Editing a nanobody against a DUF3168 domain-containing protein

The target is a DUF3168 domain-containing protein from Hyphomicrobiales, and the sequence used may be one domain of it. The site spans a helix, a short strand and nearby loops, and mixes acidic with hydrophobic side chains.

Target sequence: MASPEAFDVIVDQIADRWTTTPVVFENDAFDLPETPAPFIYVEVFGDFFGQASIGDEPRDNNLWREGGQADFHVMTPNGTGSREARSLASQIAGLFRGQDIAGVSFLDASIGAGDPGRAFAGYYAMTATVNFERDE

Starting nanobody (VHH): QVQLVESGGGLVRPGGSLRLSCAASGSTISDYHMGWYRQAPGKQRELVARIATSGRIIYADSVKGRFTISRDNAKNAVYLQMNSLKPEDTAVYYCNALSISGGLRQYWGQGTQVTVSS

Folding the sequences together gives this model.
Amino acid sequence: MASPEAFDVIVDQIADRWTTTPVVFENDAFDLPETPAPFIYVEVFGDFFGQASIGDEPRDNNLWREGGQADFHVMTPNGTGSREARSLASQIAGLFRGQDIAGVSFLDASIGAGDPGRAFAGYYAMTATVNFERDE
Amino acid sequence: QVQLVESGGGLVRPGGSLRLSCAASGSTISDYHMGWYRQAPGKQRELVARIATSGRIIYADSVKGRFTISRDNAKNAVYLQMNSLKPEDTAVYYCNALSISGGLRQYWGQGTQVTVSS
Repeated sequence: MASPEAFDVIVDQIADRWTTTPVVFENDAFDLPETPAPFIYVEVFGDFFGQASIGDEPRDNNLWREGGQADFHVMTPNGTGSREARSLASQIAGLFRGQDIAGVSFLDASIGAGDPGRAFAGYYAMTATVNFERDE
Repeated sequence: QVQLVESGGGLVRPGGSLRLSCAASGSTISDYHMGWYRQAPGKQRELVARIATSGRIIYADSVKGRFTISRDNAKNAVYLQMNSLKPEDTAVYYCNALSISGGLRQYWGQGTQVTVSS
């Protein structure tokens, strides 16, 4: 489960830079439009990696690193090919890949056919996955 | 829909302080990520500070340590305390409400002018 800090950075970057499509996050009450149109469904995963200080007094601080991934599922209407989906996936990955944003380092990205954790009837999924890490 | 009205802008000398206020109506701000953006003439609007519904705060690097965002859900208001002001802080400051429900919607105030001049 990604931290609120990493999640908020992703939300803020999208809000600042992305105007091309609606963006839907997990547990959103978003109603699909009557006329199918592209949108992005975002899932964010993360976990913490840390080291307890061995032999140190209880007052030593542990340093924790969060590592995770953001899955940007580009949803396009079925039967419209994949060119638009690939273009949108490349664009949204480009907002993050290789950048340090508000204490989060966005690393490698990959693009491929998607399998979102939520079903969207009538849509094809192309997923951009961007790995990230941050130190707490 | 939430309506946002900024206040507290004005003219101040370098090193001075201002406190901006954003009064919200039409909806409670407790459901929104709230933020301050600024836009100088001829430049793109940029994020200054954002406070999430959880209370998590993000600042632009250029204002860290000098500006403080806060929210008061009971008063339905958001504030930006600006200290150690510099000429490069001169801009129109906009209050922003971001809903992450319904496909990511933003609401903007009309802005308040901040001028830092020696």

Numbering runs sequentially along each chain, without an antibody scheme. All structures and binding outcomes here are computational estimates, and none has been measured. Each round edits the baseline, the best design so far, beginning with the starting nanobody.

1. The edit R50G removes a CDR2 arginine that rests against target D12 and forms a salt bridge with it. The predicted verdict is that the change destabilizes binding. The variant cannot be placed reliably on the target, so its contacts are unknown. Glycine has no side chain to pair with an aspartate, making the lost charge pair the likely cost. The baseline keeps R50.

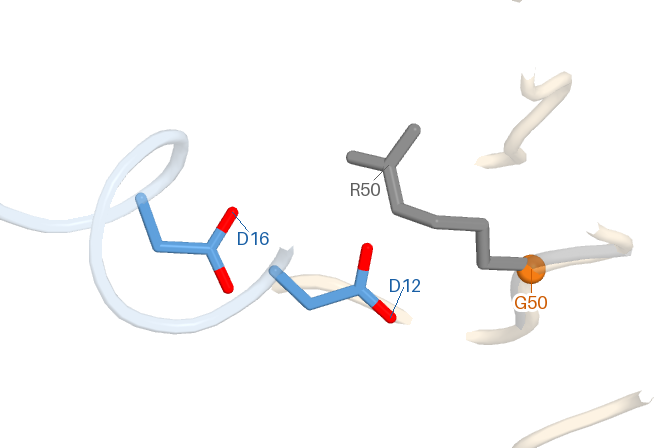
R50G laid onto the baseline pose, with the old side chain in gray, the new residue in orange and target D12 and D16 in blue. Throughout, dashed lines are the polar contacts of just the one model drawn; the text counts only contacts that most of the models share.

2. This round combines R56Y, I58L and G103D. In CDR2, R56 lies against target E5, while I58 grazes target V9, D12 and A102. In CDR3, the backbone of G103 hydrogen-bonds to target V23 and D28. Under these edits, predicted binding is worse, and none is kept. No dependable model of the complex emerges. An aspartate near target D28 could be repelled, but no single edit can be blamed.

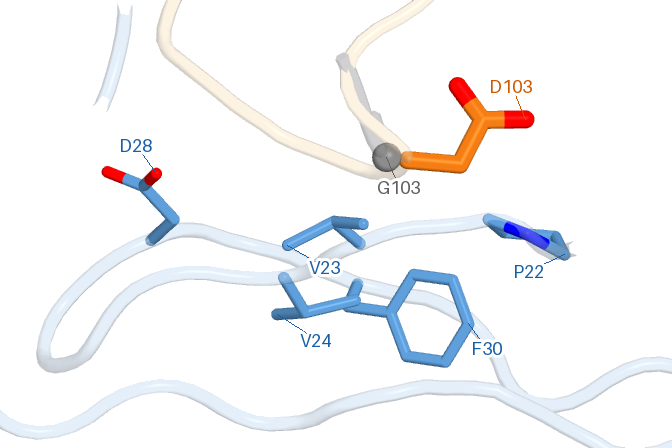
The G103D edit with target P22, V23, V24, D28 and F30.

3. R56D reverses the charge of the CDR2 residue lying against target E5. Predicted affinity for the variant goes down, so the baseline stands. The new contacts are uncertain, but an acid placed beside a glutamate, on an already acidic helix, would plausibly be repelled.

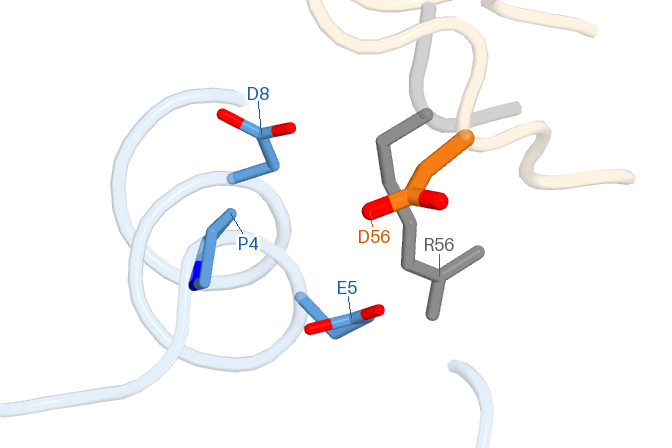
The R56D edit with target P4, E5 and D8.

4. G102I puts a branched side chain on a CDR3 glycine whose backbone hydrogen-bonds to target D28. The change is computed to destabilize binding and is dropped. With no trustworthy pose, the reason is a guess: the loop may need the small size or backbone freedom of glycine.

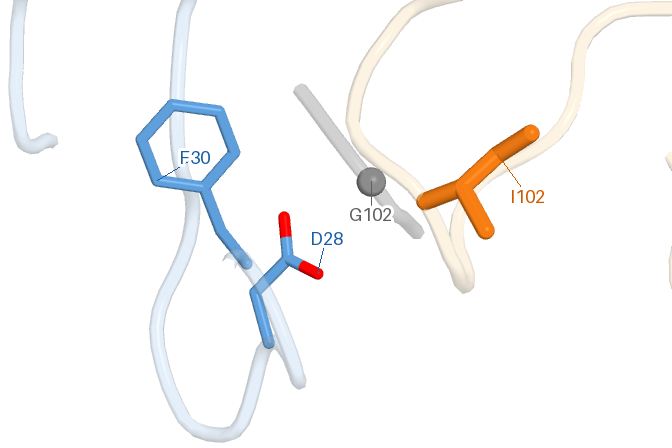
G102I laid onto the baseline pose, beside target D28 and F30.

5. S101Y enlarges a CDR3 serine that only brushes target D28. Under this edit, predicted binding is essentially unaffected, and the baseline keeps serine. The position of the tyrosine is unresolved. A residue with so little initial contact may simply have little to lose.

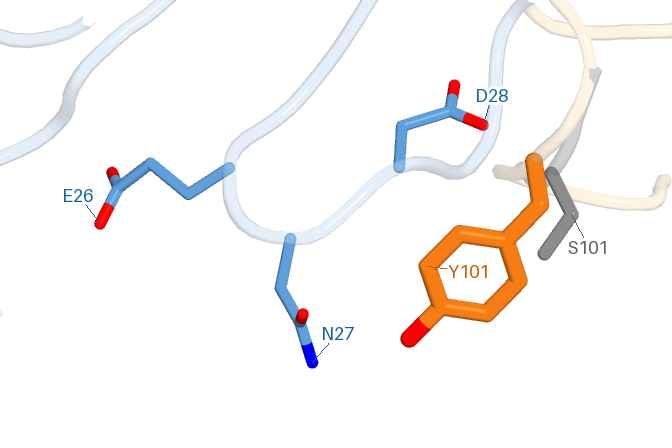
The S101Y edit with target E26, N27 and D28.

6. R56K, I58L and G102Y come together. Binder R56 touches target E5, I58 skims target V9, D12 and A102, and the binder's G102 backbone bonds to target D28. The predicted verdict on the set is destabilizing, and it is discarded. The complex cannot be modelled with confidence. Losing the glycine could matter, as in round 4, although the two conservative edits may also contribute.

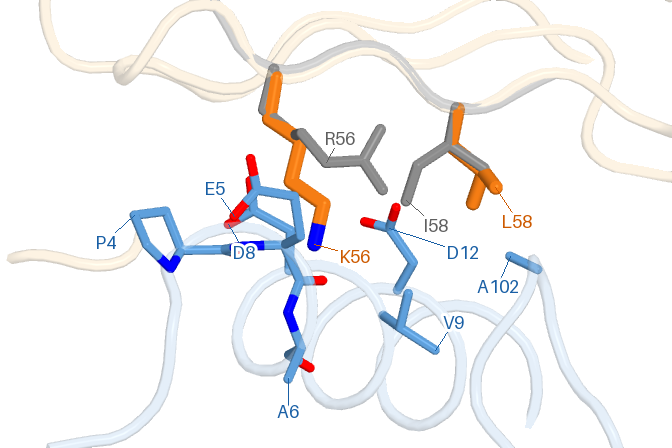
R56K and I58L laid onto the baseline pose, near target residues including E5, D8, V9, D12 and A102.

7. The edits are H33Y in CDR1, A52N in CDR2 and Q106T in CDR3. H33 lightly touches target D8 and V11, A52 just reaches target D8, and Q106 hydrogen-bonds to the backbone of target A15. Under these edits, predicted binding is better, and all three enter the baseline. N52 now hydrogen-bonds to target D8, T106 sits against target A15, and Y33 grazes target F7 and D8. The framework gains contacts too: Y37 bonds to the backbone of target D12, Q44 meets target R17, and R45 forms a salt bridge with target D16. Binder G103 loses its backbone bond to target V23. The asparagine amide offers an aspartate a donor that alanine lacks, which may help, but the credit belongs to the set.

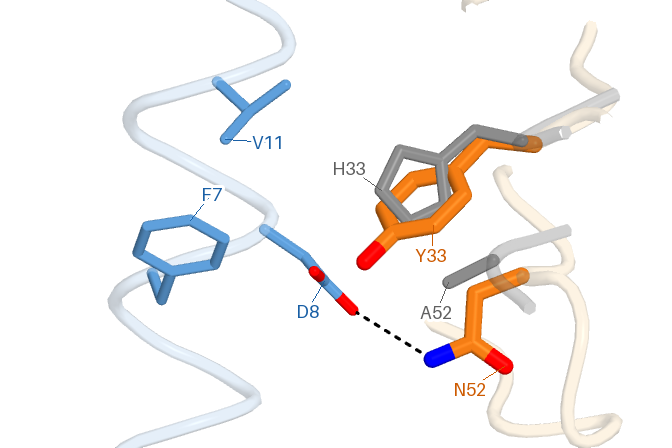
The H33Y and A52N edits with target F7, D8 and V11.

8. I100F puts an aromatic ring in place of a CDR3 isoleucine that leans on target F7. Predicted affinity goes up sharply, and F100 is carried forward. The ring lies against target V11, F25 and D28. Binder G102 gains a backbone-to-backbone bond with target A29, while binder G102 and G103 lose their bonds to target D28 and binder W108 loses contact with target D16. The larger ring probably bridges hydrophobic surface on the helix and strand well enough to outweigh those losses.

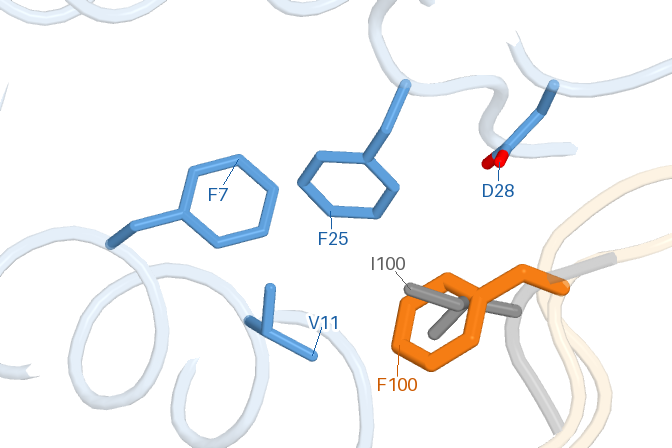
The I100F edit with target F7, V11, F25 and D28.

9. N52T replaces the CDR2 asparagine that hydrogen-bonds to target D8. The change is predicted to destabilize binding, so N52 stays. Threonine makes only glancing contact with D8. Binder Y33 also loses its packing against target D8, as does I58 against target E5. The shorter side chain probably cannot bring its donor within reach, which supports a role for the asparagine bond.

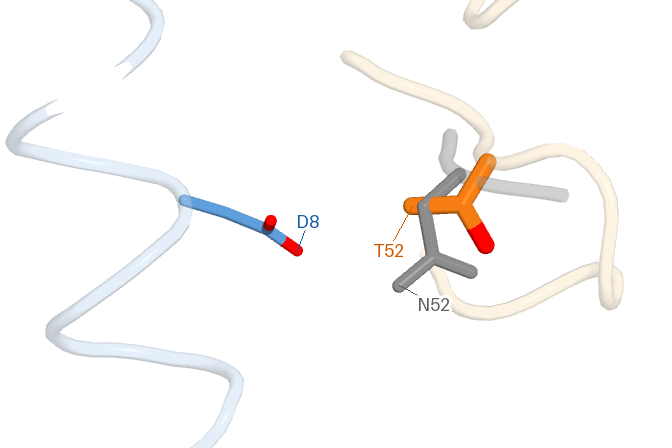
The N52T edit with target D8.

10. R56S shortens the CDR2 arginine, which in this baseline contacts target P4 and forms a salt bridge with target E5. Under R56S, predicted binding is far better, and serine joins the baseline. S56 hardly reaches either residue, so the contacts do not explain the gain. Perhaps an exposed salt bridge does not repay the cost of confining a long, flexible arginine. Serine would avoid that cost without adding the negative charge tried in round 3.

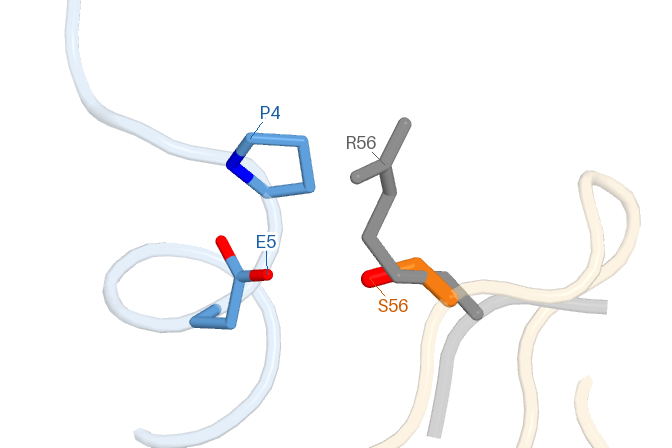
The R56S edit with target P4 and E5.

11. L98Y enlarges a CDR3 leucine that rests on target A15. Predicted affinity goes down steeply, and leucine is retained. Yet the tyrosine touches target V11, D12 and A15 and hydrogen-bonds to D12. Binder R50 adds a salt bridge to target D8, and R45 a bond to the backbone of target D16. Meanwhile, binder Y37 loses a hydrogen bond to target D12, and I58 loses its packing against target E5 and D8. The bulky ring may displace a better arrangement, so new contacts need not mean a better fit.

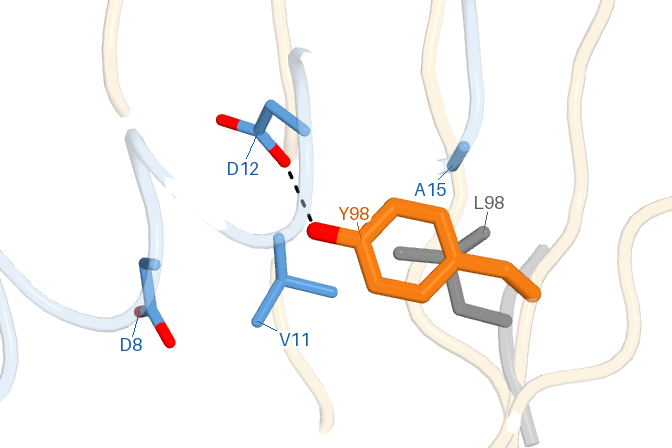
The L98Y edit with target D8, V11, D12 and A15.

12. L104I moves the branch point of a CDR3 leucine that nestles against target A15, V23 and F25 and shares a backbone hydrogen bond with V23. The computed verdict is strongly destabilizing, and L104 remains. No reliable pose is available. Because the two side chains are isomers, shape is the likely issue: branching next to the backbone may spoil the packing or the bond.

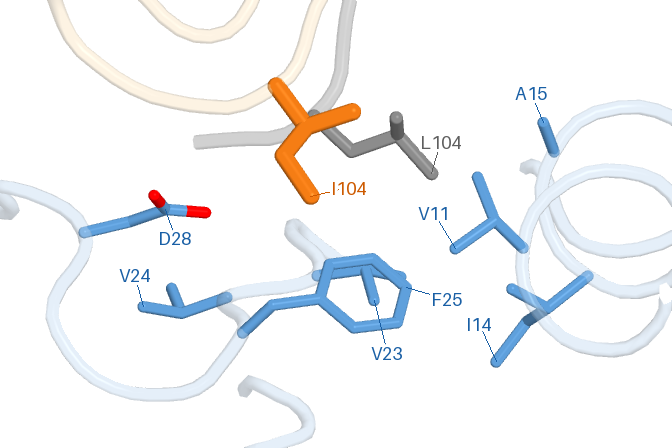
L104I laid onto the baseline pose, among target residues including I14, A15, V23 and F25.

13. L98D puts an acid in place of the leucine on target A15. Under this edit, predicted binding is far worse, and the baseline is unchanged. The variant's placement is uncertain, but aspartate would trade a nonpolar contact for a charge near target D12. Together with round 11, this suggests that the position suits a moderately sized hydrophobic residue.

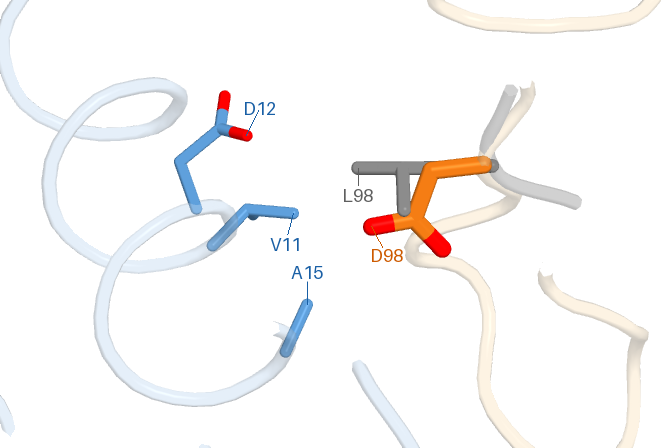
L98D laid onto the baseline pose, beside target V11, D12 and A15.

14. G102K adds a positive side chain to the CDR3 glycine whose backbone now pairs with that of target A29. Predicted affinity goes down, so glycine stays. K102 forms a salt bridge with target D31, and its backbone bonds to target D28 in place of A29. Binder G103 also bonds to D28 and Y37 gains contact with target D12, but F100 loses its packing against D28. As with the other replacements here, a side chain may disturb a loop shape that glycine allows.

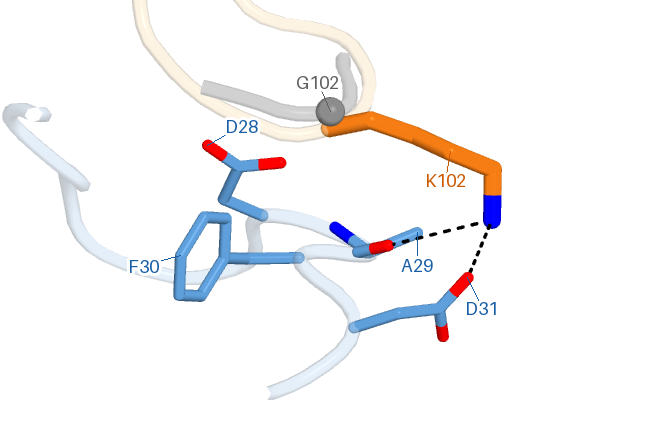
The G102K edit with target D28, A29, F30 and D31.

15. This round combines R50N, I58F and F100S. R50 forms a salt bridge with target D12, I58 lies along target E5, D8 and V9, and F100 covers target V11, F25 and D28. The set is predicted to be strongly destabilizing and is not adopted. Its contacts cannot be read with confidence. Losing both the charge pair and the ring would fit rounds 1 and 8, though the share of each edit is unknown.

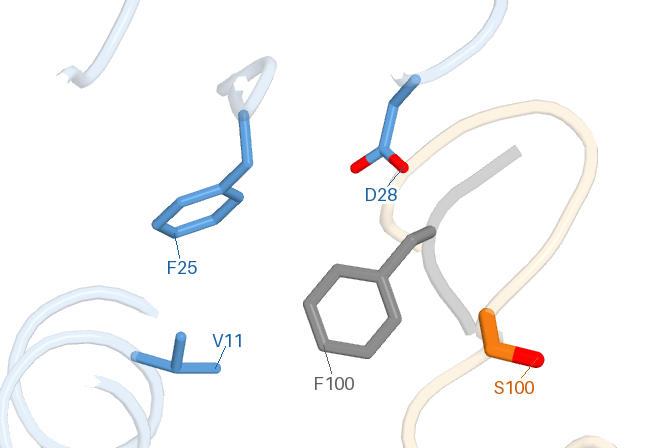
F100S laid onto the baseline pose, beside target V11, F25 and D28.

The best design overall is the baseline from round 10, carrying H33Y, A52N, R56S, I100F and Q106T. Its predicted binding is far better than that of the starting nanobody, and its interface is modelled with confidence.

Final sequence: QVQLVESGGGLVRPGGSLRLSCAASGSTISDYYMGWYRQAPGKQRELVARINTSGSIIYADSVKGRFTISRDNAKNAVYLQMNSLKPEDTAVYYCNALSFSGGLRTYWGQGTQVTVSS

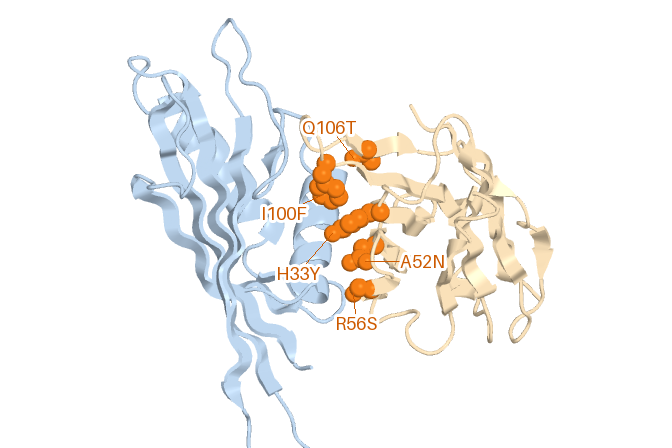
The whole final complex, with the target in pale blue, the binder in pale orange and side chains that differ from the start as orange spheres.

The predictions favor a binder that covers the target's hydrophobic patch with closely fitting CDR3 side chains. That means phenylalanine at 100 against target V11 and F25, leucine at 98 on target A15, and leucine at 104 against target A15, V23 and F25. Glycine is preferred at binder position 102, where the backbone pairs with target A29.

Along the acidic helix, they favor well-placed donors and positive charges: binder R50 for target D12, and N52, accompanied by Y33, for target D8. Binder I58 packs on the same helix. Framework Y37, Q44, R45 and L47 engage target D12, D16 and R17, although these binder positions were never edited. At binder position 56, small, neutral serine is preferred to arginine.

The predictions argue against acids at binder positions 56 and 98, tyrosine at 98, isoleucine at 104, a large side chain at 102, and shortening R50 or N52. On this target, they reward preserving the fit of the whole interface over adding another salt bridge or hydrogen bond.